The target is a bacterial Phage-Barnase-EndoU-ColicinE5/D-RelE like nuclease 2 domain-containing protein.

Target sequence: MDTVISVDGVPIRLTEERWFHIVENLDDMAGHYDDVLETVADPDLVLPGYRGSLIAVRNYGRKRYLFAIYRQVSCDDGFVITAYFDSKINRKRAIWKKT

Starting nanobody, numbered sequentially along the chain: DVQLQASGGGSVQAGGSLRLSCVASQNGFIPVMAGWYRQVPGSQRERVALIFVYGTFYAGSVEGRFTISRDNAKNSIYLQMNNLKPEDSAVYYCRALDDDDYWGQGTQVTVSS

The two are predicted to dock like this:
Amino acid sequence: MDTVISVDGVPIRLTEERWFHIVENLDDMAGHYDDVLETVADPDLVLPGYRGSLIAVRNYGRKRYLFAIYRQVSCDDGFVITAYFDSKINRKRAIWKKT
Amino acid sequence: DVQLQASGGGSVQAGGSLRLSCVASQNGFIPVMAGWYRQVPGSQRERVALIFVYGTFYAGSVEGRFTISRDNAKNSIYLQMNNLKPEDSAVYYCRALDDDDYWGQGTQVTVSS
């Protein structure tokens, strides 16, 4: 299990169970464990998700944007729910952007 | 604790259509990811379709024929299955992923030639 700090200063855990589910559901995520951590820690932008979840988005080139979905449970704890690649991004919904 | 109830399976001729429904027991349950999987006896369960906040994914064998959708107000996800083929025959399971991982019971789909 590894932990990174979100743009809000909250520690976010990526557990082995969550990583297994991500790869099980989405084959193209295999080999991108560190990319998920990097995306949460240093995104290009953050979008709102469902029920207060957050979506960190980072450009990995060739129209591959990594979307890491996470939940901040408190100011001291959070976790990655899932992640995926997509070629489309809705920048106008961003609630945080890297300057 | 959330329970998922899958329905809408049945028998249909090749070329026909079915619509599967999956209803969550808890109002306001809006999972980050939801989807449909299928399994034939003796095989591994395979991914059919997934829906995320901003995207969808389909298995290559069903792309263009199946459409996943969700209605968050009804705590439901759907799979519209068109132009069904005998190889689509399976038990179909719905899944919802949020803080926890939930599976529904299966619904049988049988496609005759």
């Amino acid at each position: 299990m590894d932990t990174v700090i979100s743009v809000d200063g909250v520690p976010i855990r990526l557990t082995e169970e969550r990583w297994f589910h991500i790869v099980e559901n989405l084959d193209d995520m295999a080999g991108h464990y560190d990319d998920v951590l990097e995306t949460v820690a240093d995104p290009d932008l953050v979008l709102p998700g469902y029920r207060g979840s957050l979506i960190a988005v980072r450009n990995y080139g060739r129209k591959r944007y990594l979307f890491a979905i996470y939940r901040q449970v408190s100011c001291d704890d959070g976790f990655v729910i899932t992640a995926y690649f997509d070629s489309k991004i809705n920048r106008k919904r961003a609630i945080w952007k890297k300057t | 604790d959330v329970q998922l109830q899958a329905s809408g399976g049945g028998s249909v001729q090749a070329g026909g259509s079915l619509r599967l429904s999956c209803v969550a027991s808890q109002n306001g349950f809006i999972p980050v990811m939801a989807g449909w999987y299928r399994q034939v006896p003796g095989s591994q369960r395979e991914r059919v379709a997934l829906i995320f906040v901003y995207g969808t994914f389909y298995a290559g064998s069903v792309e263009g024929r199946f459409t996943i959708s969700r209605d968050n107000a009804k705590n439901s996800i759907y799979l519209q299955m068109n132009n069904l083929k005998p190889e689509d025959s399976a038990v179909y399971y719905c899944r919802a992923l949020d803080d926890d991982d939930y599976w529904g019971q299966g619904t049988q789909v049988t496609v005759s030639s």

Every structure and binding outcome here is a computed prediction, with no laboratory measurement behind it.

## Candidate 1: Leu50 and Asp99

Is arginine in place of the nanobody's Leu50, with tryptophan in place of Asp99, beneficial, detrimental or neutral? Leu50, in CDR2, rests against target Leu26. Asp99, in CDR3, forms a salt bridge with target Arg71, touches Phe79 and makes a backbone hydrogen bond with Arg18.

Prediction: Strongly detrimental. No reliable bound structure emerges. Burying a charge or losing the salt bridge could contribute, but the substitutions cannot be separated. The starting nanobody remains the working design.

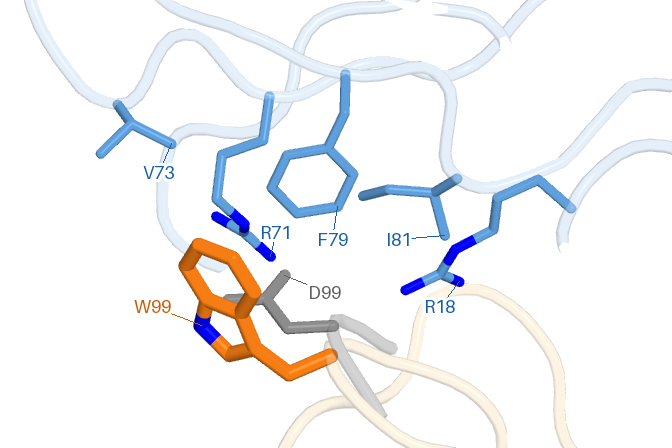
Tryptophan in place of Asp99, overlaid on the earlier pose near target Arg18, Arg71 and Phe79, with the old side chain gray, the new orange and target residues blue. Throughout, dashed lines are the polar contacts of just the one model drawn; the text follows the consensus of the predictions, so the two can differ.

## Candidate 2: Tyr54

How does phenylalanine in place of Tyr54 change binding? This CDR2 tyrosine lies against target Leu47, Ile55 and Arg93 and hydrogen-bonds to the Pro48 backbone.

Prediction: It erodes binding severely. The complex cannot be modelled with confidence. Only the hydroxyl is removed, which suggests that the ring needs its hydrogen bond to hold here.

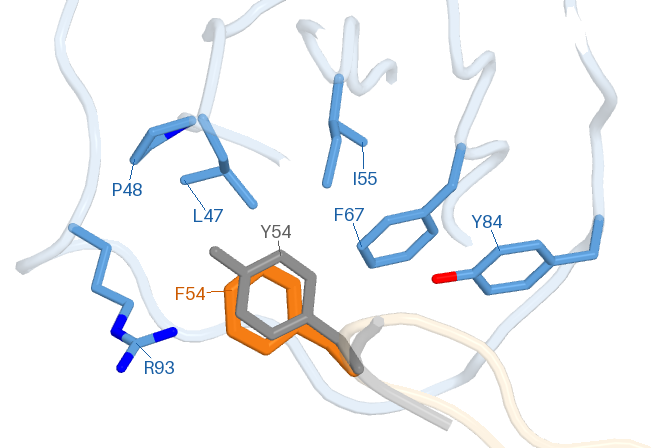
Phenylalanine in place of Tyr54, with target Leu47, Pro48, Ile55 and Arg93.

## Candidate 3: Tyr54

Is threonine in place of Tyr54 good or bad for binding? It trades the ring beside target Leu47 and Ile55 for a small side chain that also carries a hydroxyl.

Prediction: Very bad. Again there is no dependable pose. Threonine is probably too short to fill the space or reach target Pro48. Tyr54 stays.

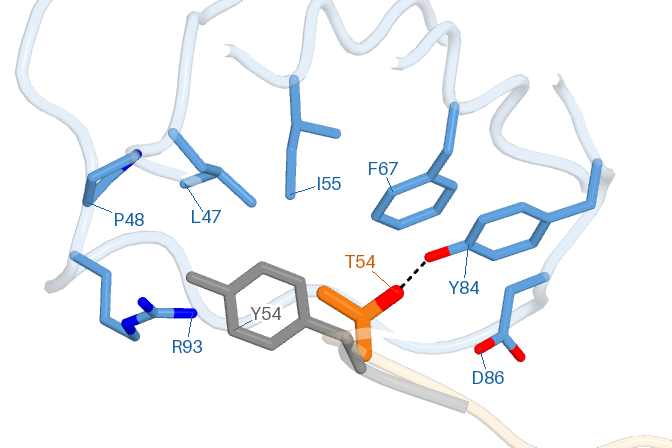
Threonine in place of Tyr54, with target Leu47, Pro48 and Ile55.

## Candidate 4: Met33 and Asp100

Glutamate in place of both Met33 and Asp100 would impair recognition: true? Met33, in CDR1, has no consistent target contact, and Asp100, in CDR3, only grazes target Arg18.

Prediction: Not true; recognition improves. Glu33 hydrogen-bonds to target Thr82, Glu100 finds no regular partner, and binder Asp98 loses its backbone bond to Arg18. The new bond may explain the gain, though neither substitution is tried alone. Both enter the working design.

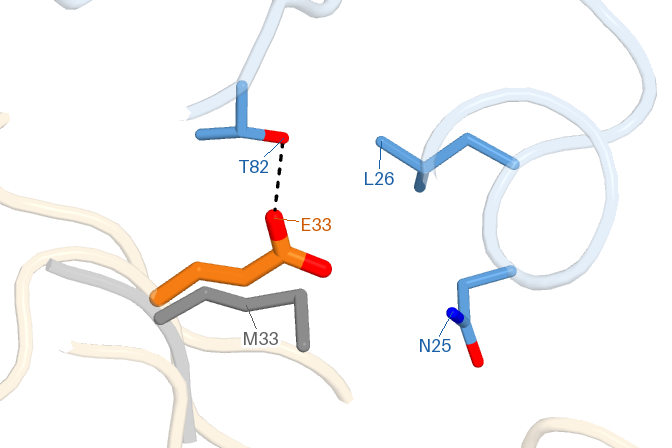
Glutamate in place of Met33, with target Asn25, Leu26 and Thr82.

## Candidate 5: Asp99

Which way does binding move with asparagine in place of Asp99? This removes the charge that pairs with target Arg71 while keeping a similar shape.

Prediction: No appreciable change. Asn99 hydrogen-bonds to Arg71 and keeps the contacts with target Arg18 and Phe79, so a neutral polar partner seems sufficient. The working design retains Asp99.

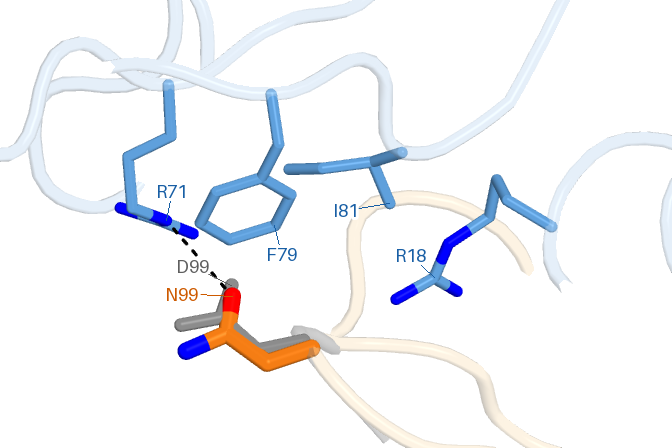
Asparagine in place of Asp99, with target Arg18, Arg71 and Phe79.

## Candidate 6: Tyr54

Is lysine in place of Tyr54 beneficial, detrimental or neutral? In the working design, the tyrosine hydrogen-bonds to target Arg93 as well as Pro48.

Prediction: Strongly detrimental. No trustworthy binding arrangement appears. A flexible chain ending in a compact charge may be a poor stand-in for the flat ring, and it is not adopted.

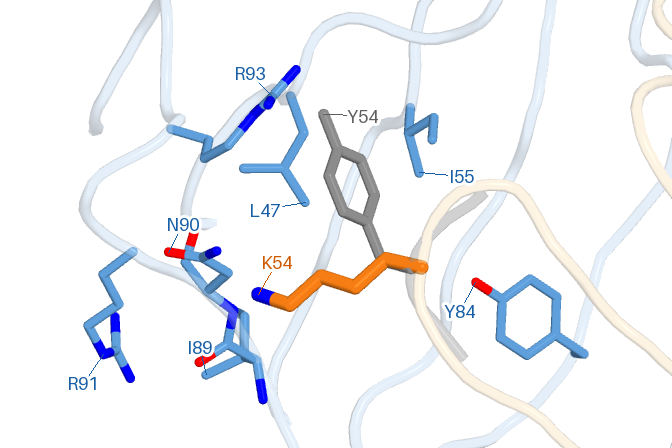
Lysine in place of Tyr54, overlaid on the earlier pose near target Leu47, Ile55 and Arg93.

## Candidate 7: Glu33 and Asp101

What happens to binding with tyrosine in place of Glu33 and serine in place of Asp101? Glu33 hydrogen-bonds to target Thr82, while Asp101, in CDR3, just brushes Asn25.

Prediction: Binding falls sharply. The model settles on no convincing complex. A bulky ring might crowd the site by Thr82, but serine could share the blame. Neither is kept.

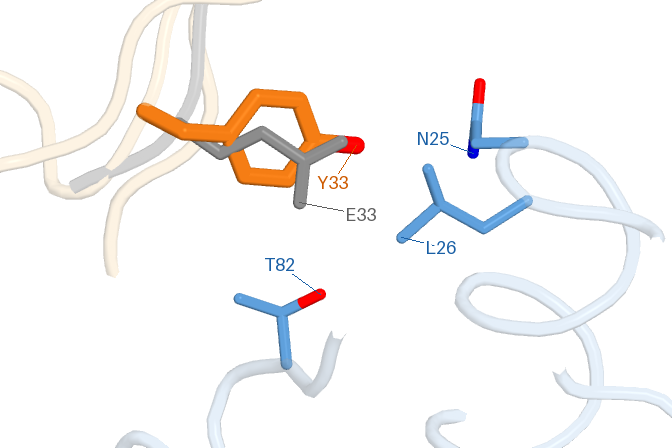
Tyrosine in place of Glu33, with target Asn25, Leu26 and Thr82.

## Candidate 8: Tyr54

Is arginine in place of Tyr54 good or bad for binding? At stake are the contacts with target Leu47, Pro48, Ile55 and Arg93.

Prediction: Neither good nor bad. Arg54 gives these up and only skims target Asn90. Elsewhere, binder Glu33 gains a bond to His21 and Leu50 meets Leu26, while Arg95 and Leu97 lose packing. The contacts do not explain why arginine is tolerated when lysine is not. Tyr54 remains.

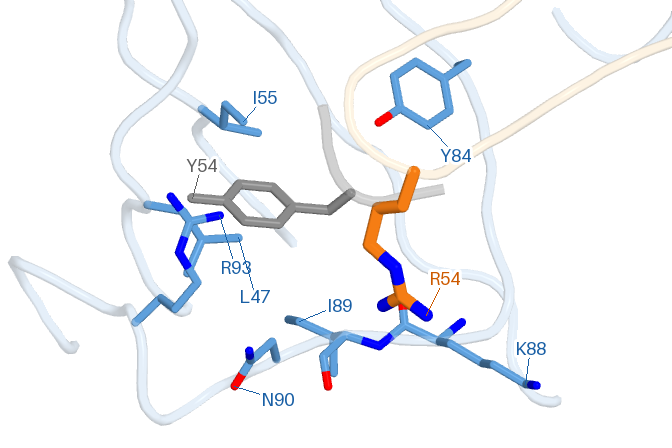
Arginine in place of Tyr54, with target Leu47, Ile55, Asn90 and Arg93.

## Candidate 9: Val32 and Phe52

Phenylalanine in place of Val32, with threonine in place of Phe52, would impair recognition: true? Val32, in CDR1, sits against target Ile69, and Phe52, in CDR2, against Tyr84.

Prediction: True, and severely. The binding geometry becomes uncertain. One hydrophobic contact may be overfilled and the other underfilled, though their separate effects are unknown. The pair is dropped.

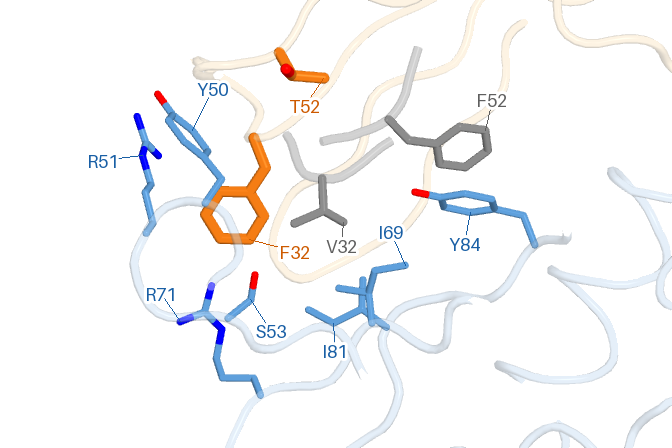
Phenylalanine in place of Val32 and threonine in place of Phe52, with target Ile69, Ile81 and Tyr84.

## Candidate 10: Asp99

In which direction does phenylalanine in place of Asp99 shift binding? The aspartate has polar links to target Arg18 and Arg71 and contacts Phe79.

Prediction: Downward. Phe99 lies against Arg71 and Phe79 but makes neither polar link. Given the asparagine result, hydrogen bonding probably matters more here than charge or added hydrophobic surface. Asp99 stays.

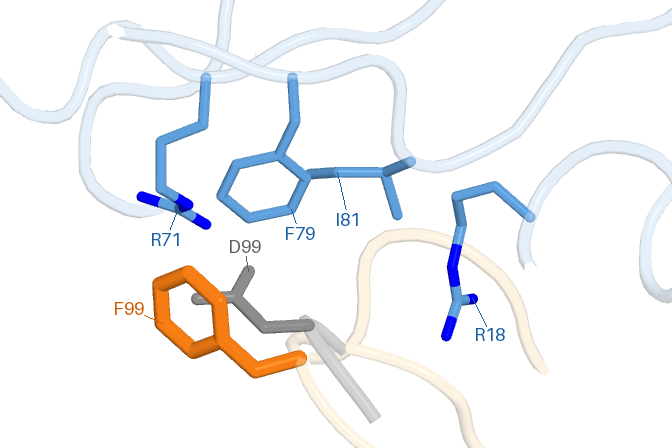
Phenylalanine in place of Asp99, with target Arg18, Arg71 and Phe79.

## Candidate 11: Phe52 and Arg95

Is valine in place of Phe52, with leucine in place of Arg95, beneficial, detrimental or neutral? Phe52 leans on target Tyr84, and Arg95, in CDR3, on Asn25.

Prediction: Detrimental. Val52 still reaches Tyr84, but Leu95 hardly meets target His21. Binder Asp99 loses its bond to Arg18, and Asp101 pairs with that arginine while approaching the like-charged Glu17. Either the smaller residue at 52 or the CDR3 rearrangement could be responsible. Neither substitution is kept.

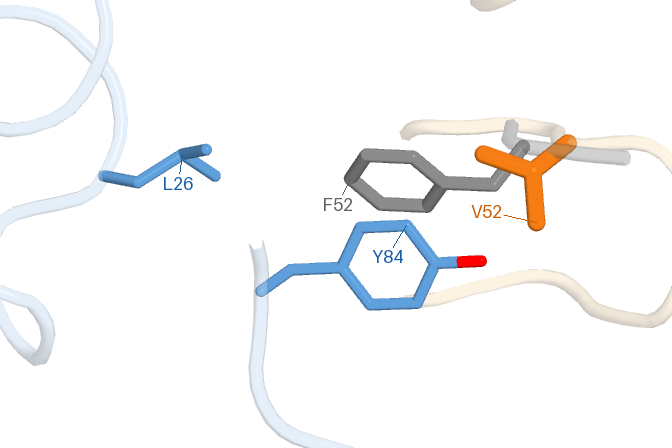
Valine in place of Phe52, with target Leu26 and Tyr84.

## Candidate 12: Arg95

How does glycine in place of Arg95 change binding? It removes the side chain resting against target Asn25.

Prediction: It leaves binding about as is. Gly95 makes no lasting contact, but binder Glu33 and framework Arg47 engage Asn25, perhaps compensating. Arg95 stays, though it looks dispensable, which points tentatively to Val52 in the previous candidate's decline.

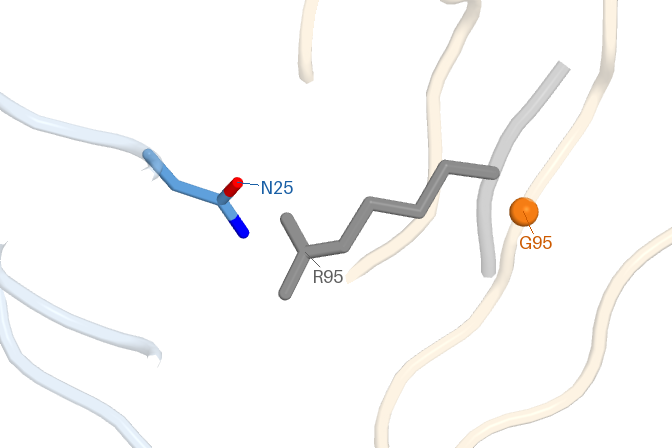
Glycine in place of Arg95, with target Asn25.

## Candidate 13: Ile30

Is glutamate in place of Ile30 good or bad for binding? This CDR1 isoleucine packs against target Tyr50.

Prediction: Very good. Glu30 keeps that contact and also lies against target Arg51. Its negative charge plausibly suits the arginine, although no salt bridge between them appears. Elsewhere, binder Glu33 and Leu50 engage Asn25, while Arg47 loses a salt bridge to Asp27. Glu30 joins the working design.

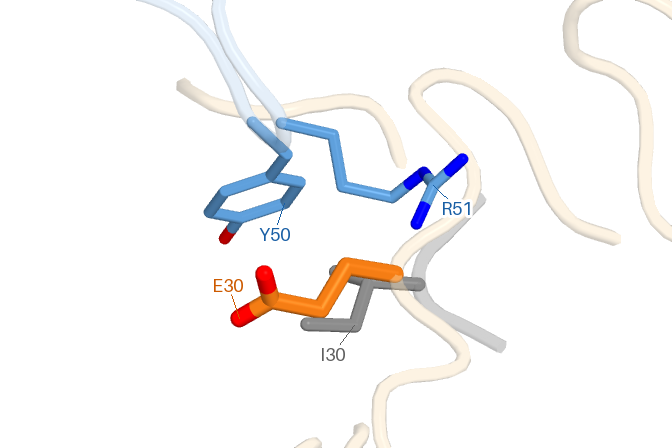
Glutamate in place of Ile30, with target Tyr50 and Arg51.

## Candidate 14: Tyr54

Asparagine in place of Tyr54 would impair recognition: true? The tyrosine still contacts target Leu47 and Ile55 and bonds to Pro48 and Arg93.

Prediction: True, and by a wide margin. Asn54 keeps only the hydrogen bond to Arg93, and neighbouring Val53 loses touch with target Gly49. That bond alone seems unable to make up for the missing ring, so Tyr54 is retained.

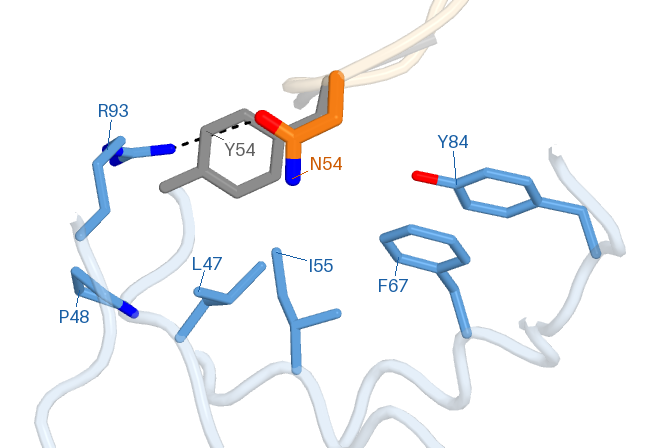
Asparagine in place of Tyr54, with target Leu47, Pro48, Ile55 and Arg93.

## Candidate 15: Leu50

Which way does binding move with tyrosine in place of the nanobody's Leu50? The leucine now nestles against target Asn25 and Leu26.

Prediction: Steeply downward. The new tyrosine touches only Leu26, and binder Glu33 loses its bond to Asn25. The larger ring may fit poorly, although these contact changes are modest for so large a drop. Leu50 stays.

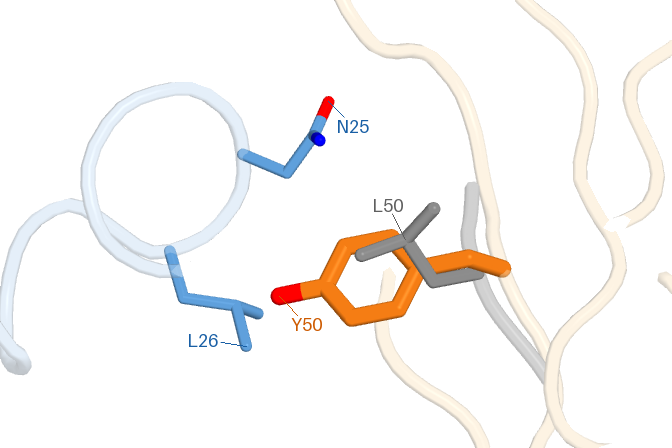
Tyrosine in place of Leu50, with target Asn25 and Leu26.

## Candidate 16: Phe52

Is glutamate in place of Phe52 beneficial, detrimental or neutral? The ring currently spans target Thr82 and Tyr84.

Prediction: Detrimental. Glu52 keeps only Tyr84, and binder Glu33 and Leu50 lose contact with Asn25. This surface probably prefers a broad nonpolar partner, consistent with the paired threonine and valine candidates. Phe52 remains.

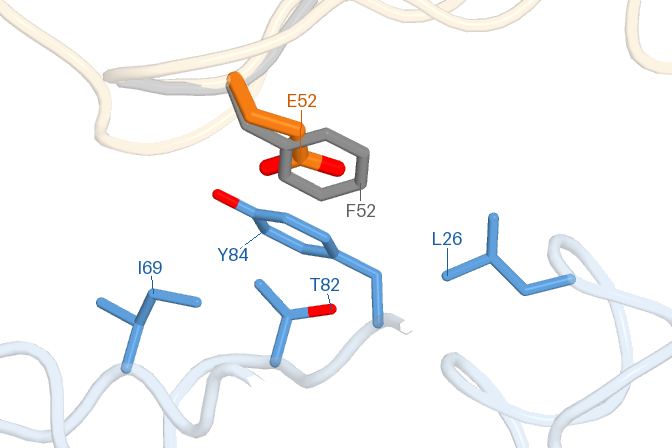
Glutamate in place of Phe52, with target Thr82 and Tyr84.

## Candidate 17: Gly55

How does alanine in place of Gly55 change binding? This CDR2 glycine has only marginal contact with target Tyr84 and Asp86.

Prediction: It boosts binding. Ala55 packs against Tyr84, and binder Phe57 gains contact with Leu26, although Val53 leaves Ile55 and Glu33 and Leu50 leave Asn25. The added methyl probably fills a small gap and may steady the loop. Ala55 is carried forward.

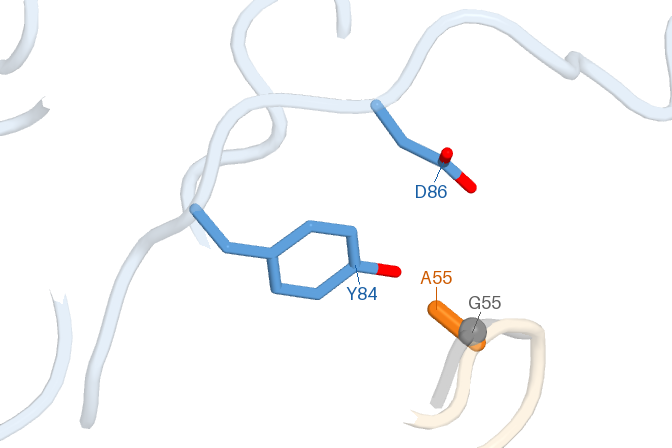
Alanine in place of Gly55, with target Tyr84 and Asp86.

## What this target wants

Candidate 17 is the best design overall, carrying Glu30, Glu33, Ala55 and Glu100. Its interface is modelled with confidence, and its predicted binding is far better than that of the starting nanobody.

Final sequence: DVQLQASGGGSVQAGGSLRLSCVASQNGFEPVEAGWYRQVPGSQRERVALIFVYATFYAGSVEGRFTISRDNAKNSIYLQMNNLKPEDSAVYYCRALDDEDYWGQGTQVTVSS

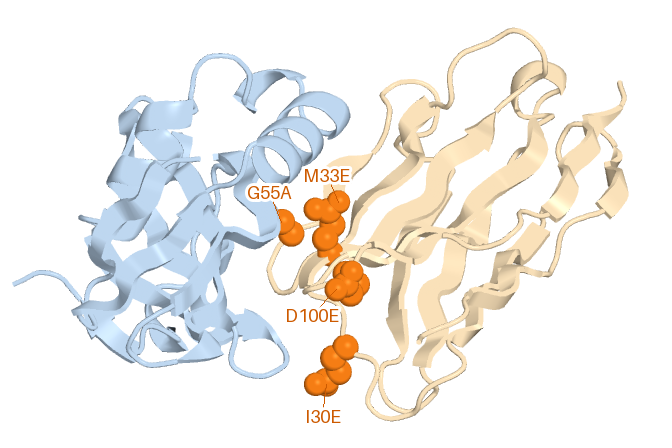
The final complex, with the target pale blue, the nanobody pale orange and the side chains that differ from the start as orange spheres.

The predictions favor a closely fitted, largely hydrophobic CDR2: leucine at 50 against target Leu26, phenylalanine at 52 across Thr82 and Tyr84, and alanine at 55 against Tyr84. At 54 they favor keeping tyrosine, which combines packing on target Leu47 and Ile55 with hydrogen bonds to Pro48 and Arg93. Only arginine matches it, for unclear reasons.

Around this core, they favor acidic and polar side chains. Binder Glu30 lies beside target Tyr50 and Arg51, and Glu33, introduced together with Glu100, bonds to His21 and Thr82. Asp98, never varied, pairs with target Arg51 and Arg71, while either aspartate or asparagine at 99 serves Arg71. Binder Val32 adds nonpolar contact with Ile69 and Ile81, and Arg95 appears optional.

The predictions argue against a bulky ring at binder position 50, a smaller or charged residue at 52, a hydrophobic ring at 99, and phenylalanine, lysine or a short polar side chain at 54.